User: A tyrosine on the target's helical face lies against several side chains of a minibinder's second helix. The target is a bacterial cytoplasmic protein, and these are the sequences.

Target: MKISVDDVKPAIMRLKRARGQLDAVIAGLENENECHDVITQLAAVSKAIDRAGYLVIATGMKQCYSGGIDIDSEHLEKMFLSLA

Starting binder: SAVELAVRLFEKAPNADAAQFAFEVIKQGDSREEQKEIVRHILDLLRDNPELLERFVEHVRENYEEMRRNGELDENDIRAIEALEEVYAEVRQ

Structure prediction before any mutation:
Amino acid sequence: MKISVDDVKPAIMRLKRARGQLDAVIAGLENENECHDVITQLAAVSKAIDRAGYLVIATGMKQCYSGGIDIDSEHLEKMFLSLA
Amino acid sequence: SAVELAVRLFEKAPNADAAQFAFEVIKQGDSREEQKEIVRHILDLLRDNPELLERFVEHVRENYEEMRRNGELDENDIRAIEALEEVYAEVRQ
């Protein structure tokens, strides 16, 4: 039983965008000393990654319920807390 | 259900992260009307705590603006925020 790539494609696209932003943060640290801008950009990357994770969790819940598969609520909570 | 988990998480920690998870749950609706029903369910579960309900909407709005500035928004994000705002307008009456 697998989550389809098509179902999580929006999360994949968010992760790919975040990866590009992280490359920019790394470049900023290597070449630039504007701490405020780099920290702000890094914070944005971190939040984007978290949002992708929440989307994956929500997508998985929908797919499992549609397939008649019951997922333990405590397990889902632990997954959320590991990202937050 | 996913809605009940999202509300429980927000009740325990009424922060931006829990609000964002609830927003991603809203986005699982396949239409604007389904998304509105999910929003109604969320807000109904919060109705006995108006301050918490207001904090939820505030966090979702703040997260949405952050996503907009960061270039993250897609059509489903736009549909979901519109569903939230339409239902919230009904509740405020």

What kind of evidence is there?

Model: The complexes are computer models, and every binding outcome is a prediction drawn from them, not a measurement.

User: Starting from that binder as the working design, what does E72D do?

Model: It is expected to hurt. The loop glutamate touches target A48 and forms a salt bridge with R51. Aspartate keeps the charge but is probably too short: it loses both, making a backbone hydrogen bond with target R14 instead.

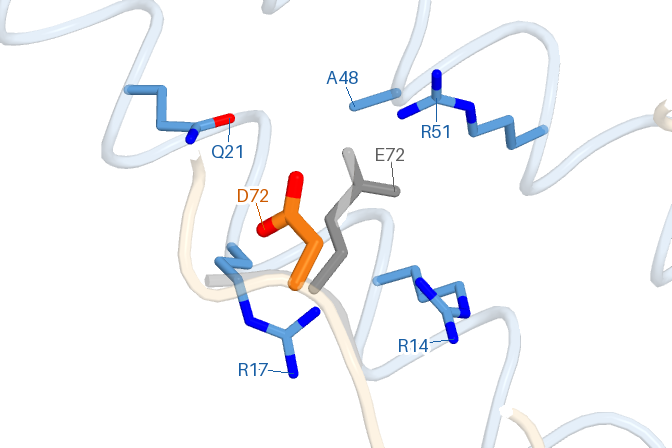
E72D near target R14, A48 and R51, with the old side chain gray, the new one orange and target residues blue. The close-ups each come from a single predicted structure, whose polar contacts are dashed; the discussion ignores those that don't recur across predictions.

User: What about A18I, Q20Y, V25S and E72F together?

Model: This variant is far less likely to bind, by the model, and has no reliable pose. It alters helix 2 where it faces target R51, Y54, A58 and F80, and removes the loop's charge opposite R51. No single substitution can be blamed.

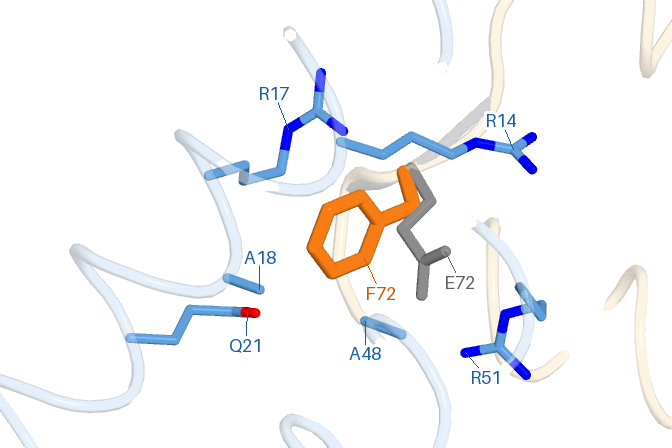
E72F overlaid on the earlier design's pose, near target A48 and R51.

User: And R8N, L9V, E24F and M67D?

Model: The modelled interface deteriorates sharply. Binder positions 8 and 24 give up salt bridges to target E77 and R14, and binder E72 loses R51. New salt bridges, including binder D67 to target R14, apparently cannot compensate.

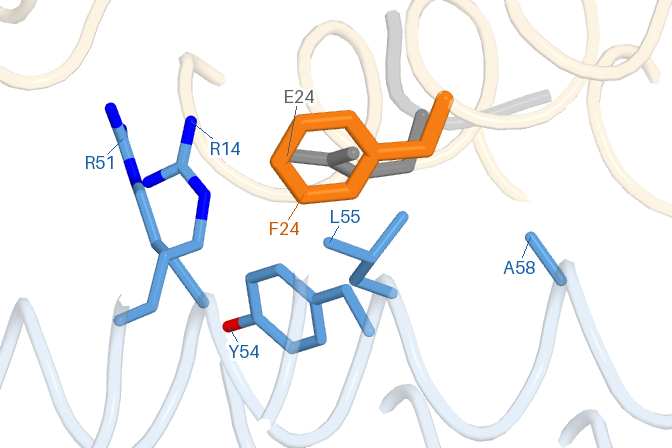
E24F beside target R14, Y54 and L55.

User: How does A18W fare alone?

Model: The calculation strongly disfavors it, and the binder's placement becomes uncertain. This helix 2 alanine only grazes target F80, so there may be too little room for tryptophan.

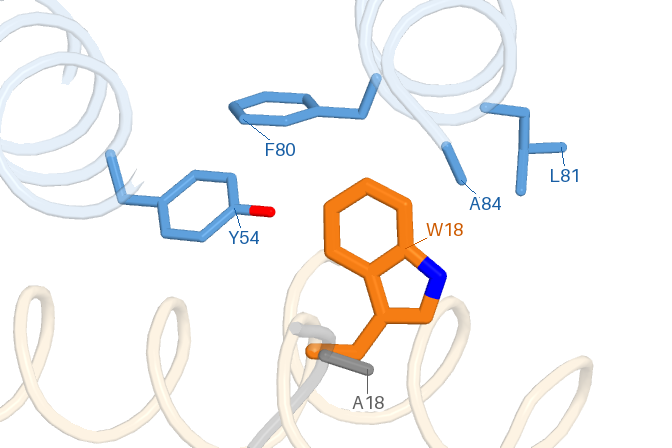
A18W near target Y54, F80 and L81.

User: What happens with R8H, K27E, N70L and E72R?

Model: Binding is predicted to be much weaker, with no dependable pose. K27E removes a like charge near target R14, but E72R introduces one near R51, and the side chains bonding to target E77 and Q21 are replaced. Their separate effects are unknown.

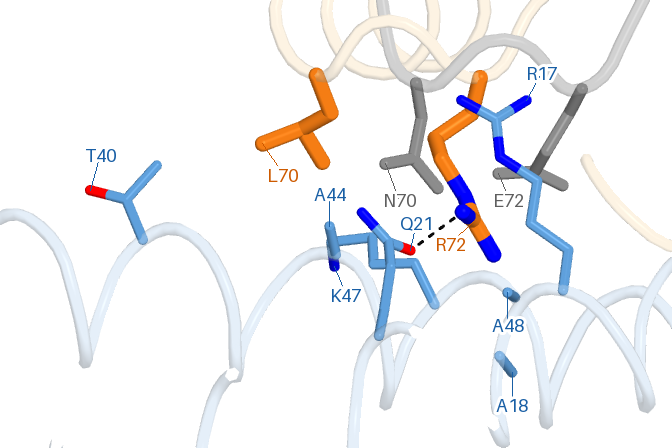
E72R and N70L near target R17, Q21 and A48.

User: What does L5Y do?

Model: It is disfavored by the calculation. This helix 1 leucine rests against target M61 and L76. Tyrosine keeps both and adds S73, so lost contacts are not the explanation; the ring may be too bulky.

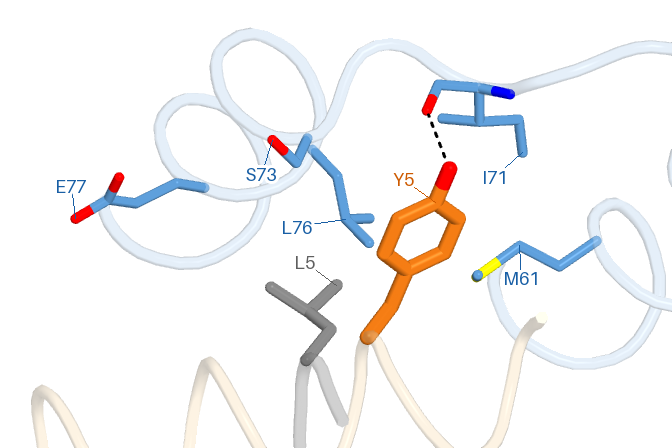
L5Y among target M61, S73 and L76.

User: And L9V, F21Y, E24M and D30S?

Model: They are expected to hurt badly, and no convincing complex emerges. Binder F21 lies among target Y54, I57, A58 and F80, where a hydroxyl may be unwelcome. The acids pairing with target R14 and K62 also go, leaving the cause unresolved.

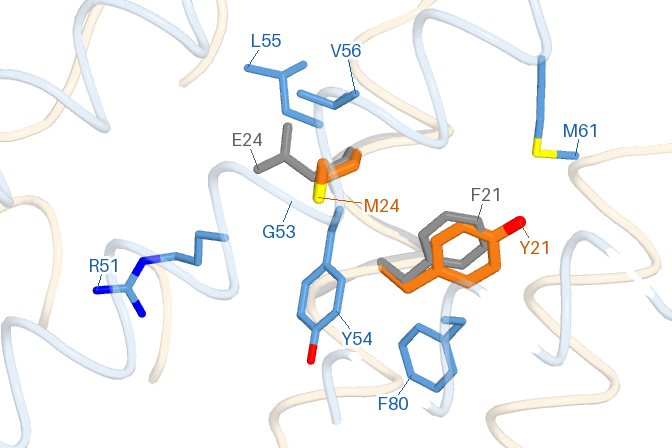
F21Y and E24M overlaid on the earlier design's pose, near target Y54, L55 and F80.

User: What about M67S?

Model: By the model, the variant is much less likely to bind. The helix 4 methionine lies against target R51. Small, polar serine probably cannot supply that packing, though the pose is too uncertain to tell.

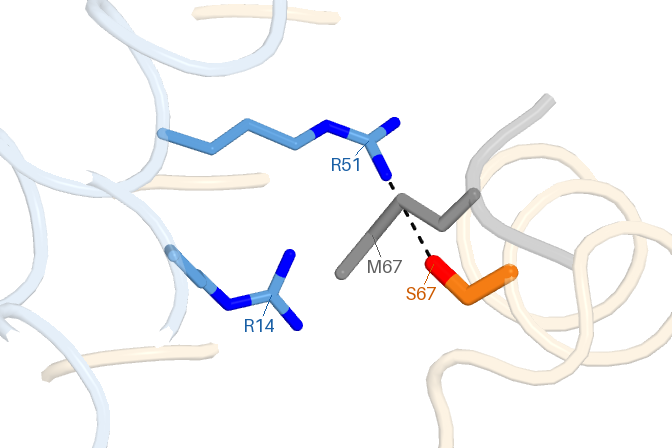
M67S near target R14 and R51.

User: How about A18P, E66N and M67A?

Model: The modelled interface deteriorates severely, leaving no trustworthy pose. Proline could distort helix 2, while helix 4 loses both the acid that pairs with target K47 and R51 and the methionine against R51. Any of these could contribute.

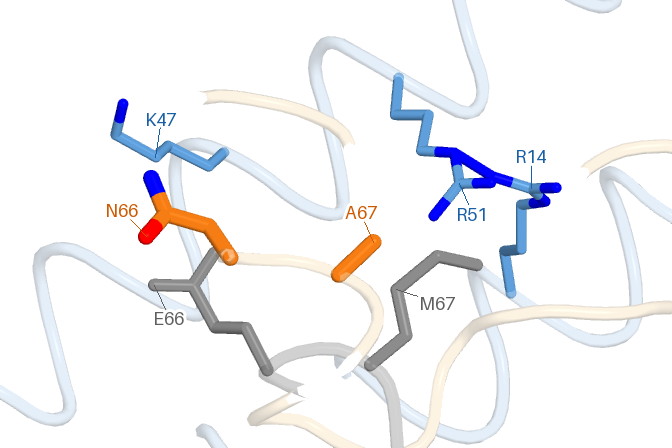
E66N and M67A near target K47 and R51.

User: What does L5V do?

Model: It is predicted to bind more tightly and becomes the working design. Valine keeps target L76 and trades M61 for S73. Since tyrosine also reaches S73, compact size seems a likelier explanation than that contact.

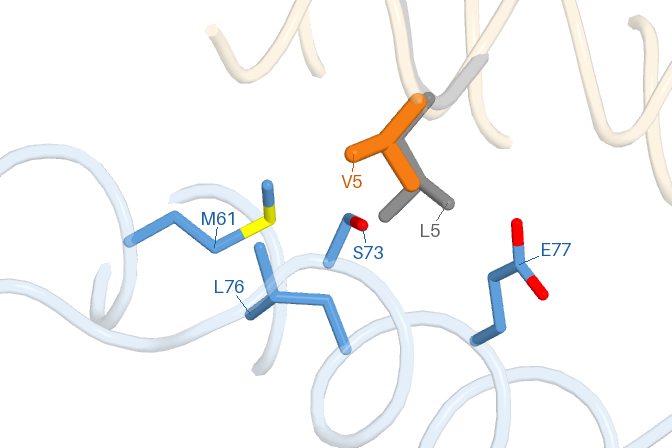
L5V beside target M61, S73 and L76.

User: And A18L, F21L and N70K?

Model: This combination is heavily disfavored, without a credible pose. It reshapes the binder's surface against target F80 and replaces an asparagine bonded to R17 and Q21. Crowding at binder position 18 would fit the tryptophan result, but is not isolated here.

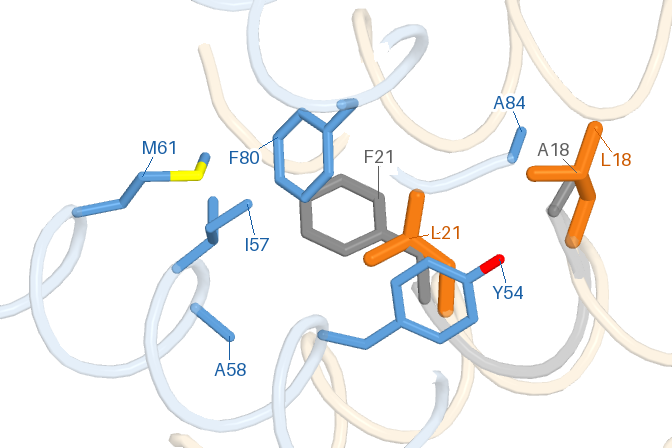
F21L and A18L near target Y54, I57 and F80.

User: What about G71W?

Model: Predicted binding is essentially unchanged, so glycine stays. This loop position hydrogen-bonds to target R17 through the backbone, which tryptophan also does, and the ring finds no new partner. Binder R8 loses its bond to target S73.

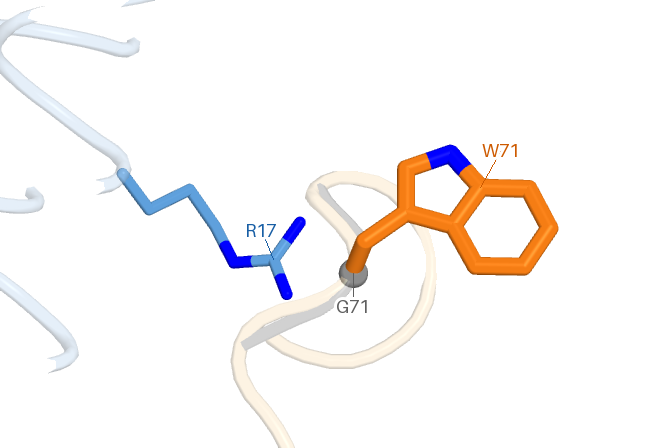
G71W beside target R17.

User: How do L9I, A13H, F21L and E72Q fare?

Model: The modelled interface improves, and all four enter the working design. Binder H13, in the loop after helix 1, adds a hydrogen bond to target E77 and packing against L81. Binder I9 retains E77 and F80, while L21 keeps Y54, I57 and F80 but releases A58 and M61. Binder Q72 swaps the A48 contact and R51 salt bridge for hydrogen bonds to target Q21 and the backbone of A44. This variant alone cannot apportion the credit.

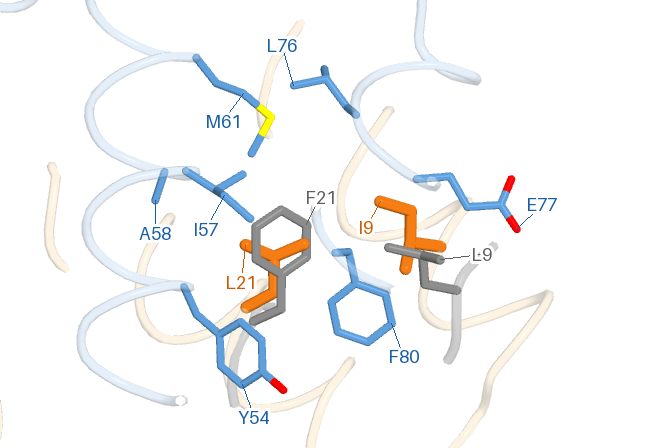
F21L and L9I near target Y54, I57, E77 and F80.

User: What if H13A restores the alanine?

Model: Weaker binding is predicted, so histidine stays. Alanine reaches neither target E77 nor L81, and binder A18 slips off target F80. This isolates a contribution from histidine, whose ring can both hydrogen-bond and pack.

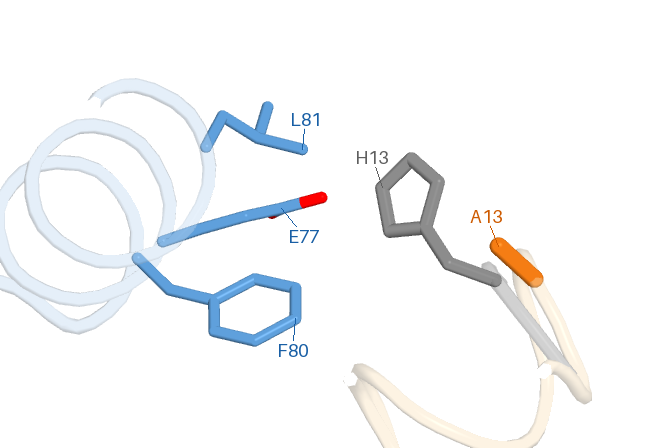
H13A near target E77, F80 and L81.

User: And A2P, K27F and V39A?

Model: The calculation favors them, and they join the working design. In helix 2, F27 replaces a positive charge near target R14 with packing against P10 and L55, a plausible but unisolated gain. Binder P2 keeps alanine's contacts with target M61 and Y65, and position 39 stays off the interface. Binder S1 also gains target Y65, and binder Q28 gains L55 and a hydrogen bond to T59.

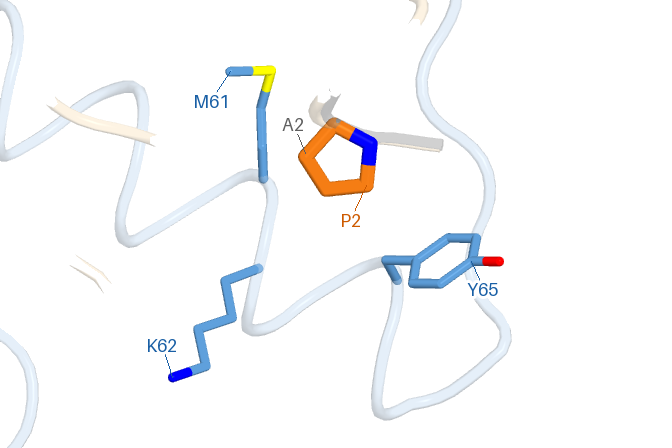
A2P beside target M61, K62 and Y65.

User: What does S1I do?

Model: It is expected to hurt considerably. The binder's terminal serine sits against target Y65, which isoleucine only brushes. That small change does not readily explain so large an effect.

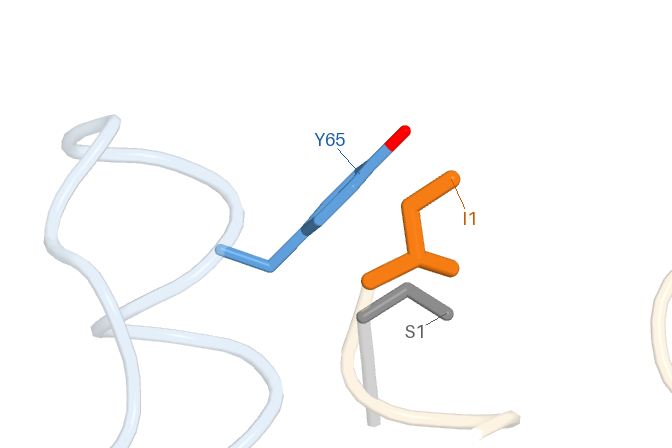
S1I beside target Y65.

User: What about Q28M, Q72R, L73R and D77N?

Model: Together they make binding far less likely, by the model. Binder M28 still packs but cannot keep the hydrogen bond to target T59. Binder R72 gives up its hydrogen bonds and sits near positive target R17, binder R73 finds no steady partner, and N77 in helix 5 loses the salt bridge to target R14. The losses may add up.

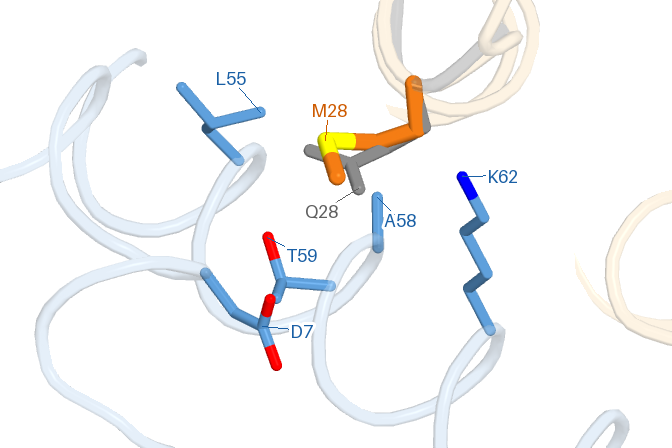
Q28M near target L55, T59 and K62.

User: And P2Q?

Model: The variant is predicted to bind more weakly. Glutamine keeps target M61 and Y65 and adds packing and a hydrogen bond at K62, so the contacts do not explain it. Proline's rigidity may suit the start of helix 1.

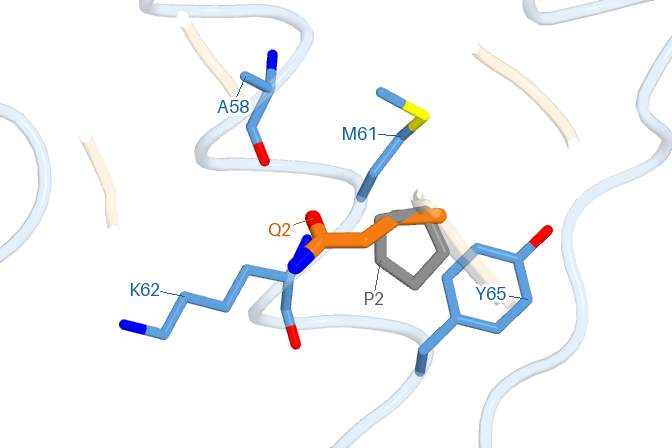
P2Q near target M61, K62 and Y65.

User: Which design comes out best overall?

Model: The one carrying A2P, L5V, L9I, A13H, F21L, K27F, V39A and E72Q. Its interface is confidently modelled, and it is far more likely to bind than the start, by the model.

Final binder: SPVEVAVRIFEKHPNADAAQLAFEVIFQGDSREEQKEIARHILDLLRDNPELLERFVEHVRENYEEMRRNGQLDENDIRAIEALEEVYAEVRQ

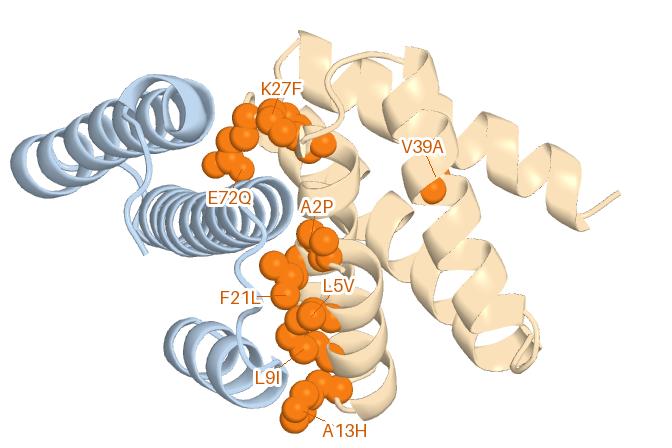
The final complex, with the target pale blue, the binder pale orange and side chains that differ from the start as orange spheres.

User: What does this target want from a binder?

Model: The predictions favor nonpolar packing on target Y54, L55, I57, L76 and F80, supplied by binder V5, I9, A18, L21 and F27. Around that, they favor histidine at binder position 13 against target E77 and L81, methionine at 67 against R51, and serine and proline at 1 and 2 beside Y65.

The best design also sets acids at binder positions 24, 30, 66 and 77 against target R14, K62, K47 and R51, and glutamines at 28 and 72 against T59 and Q21, though their individual worth is untested.

The predictions argue against large aromatics at binder positions 5 and 18, isoleucine at 1, glutamine at 2, serine at 67 and aspartate at 72. Less certainly, they discourage positive charge facing the target's arginines.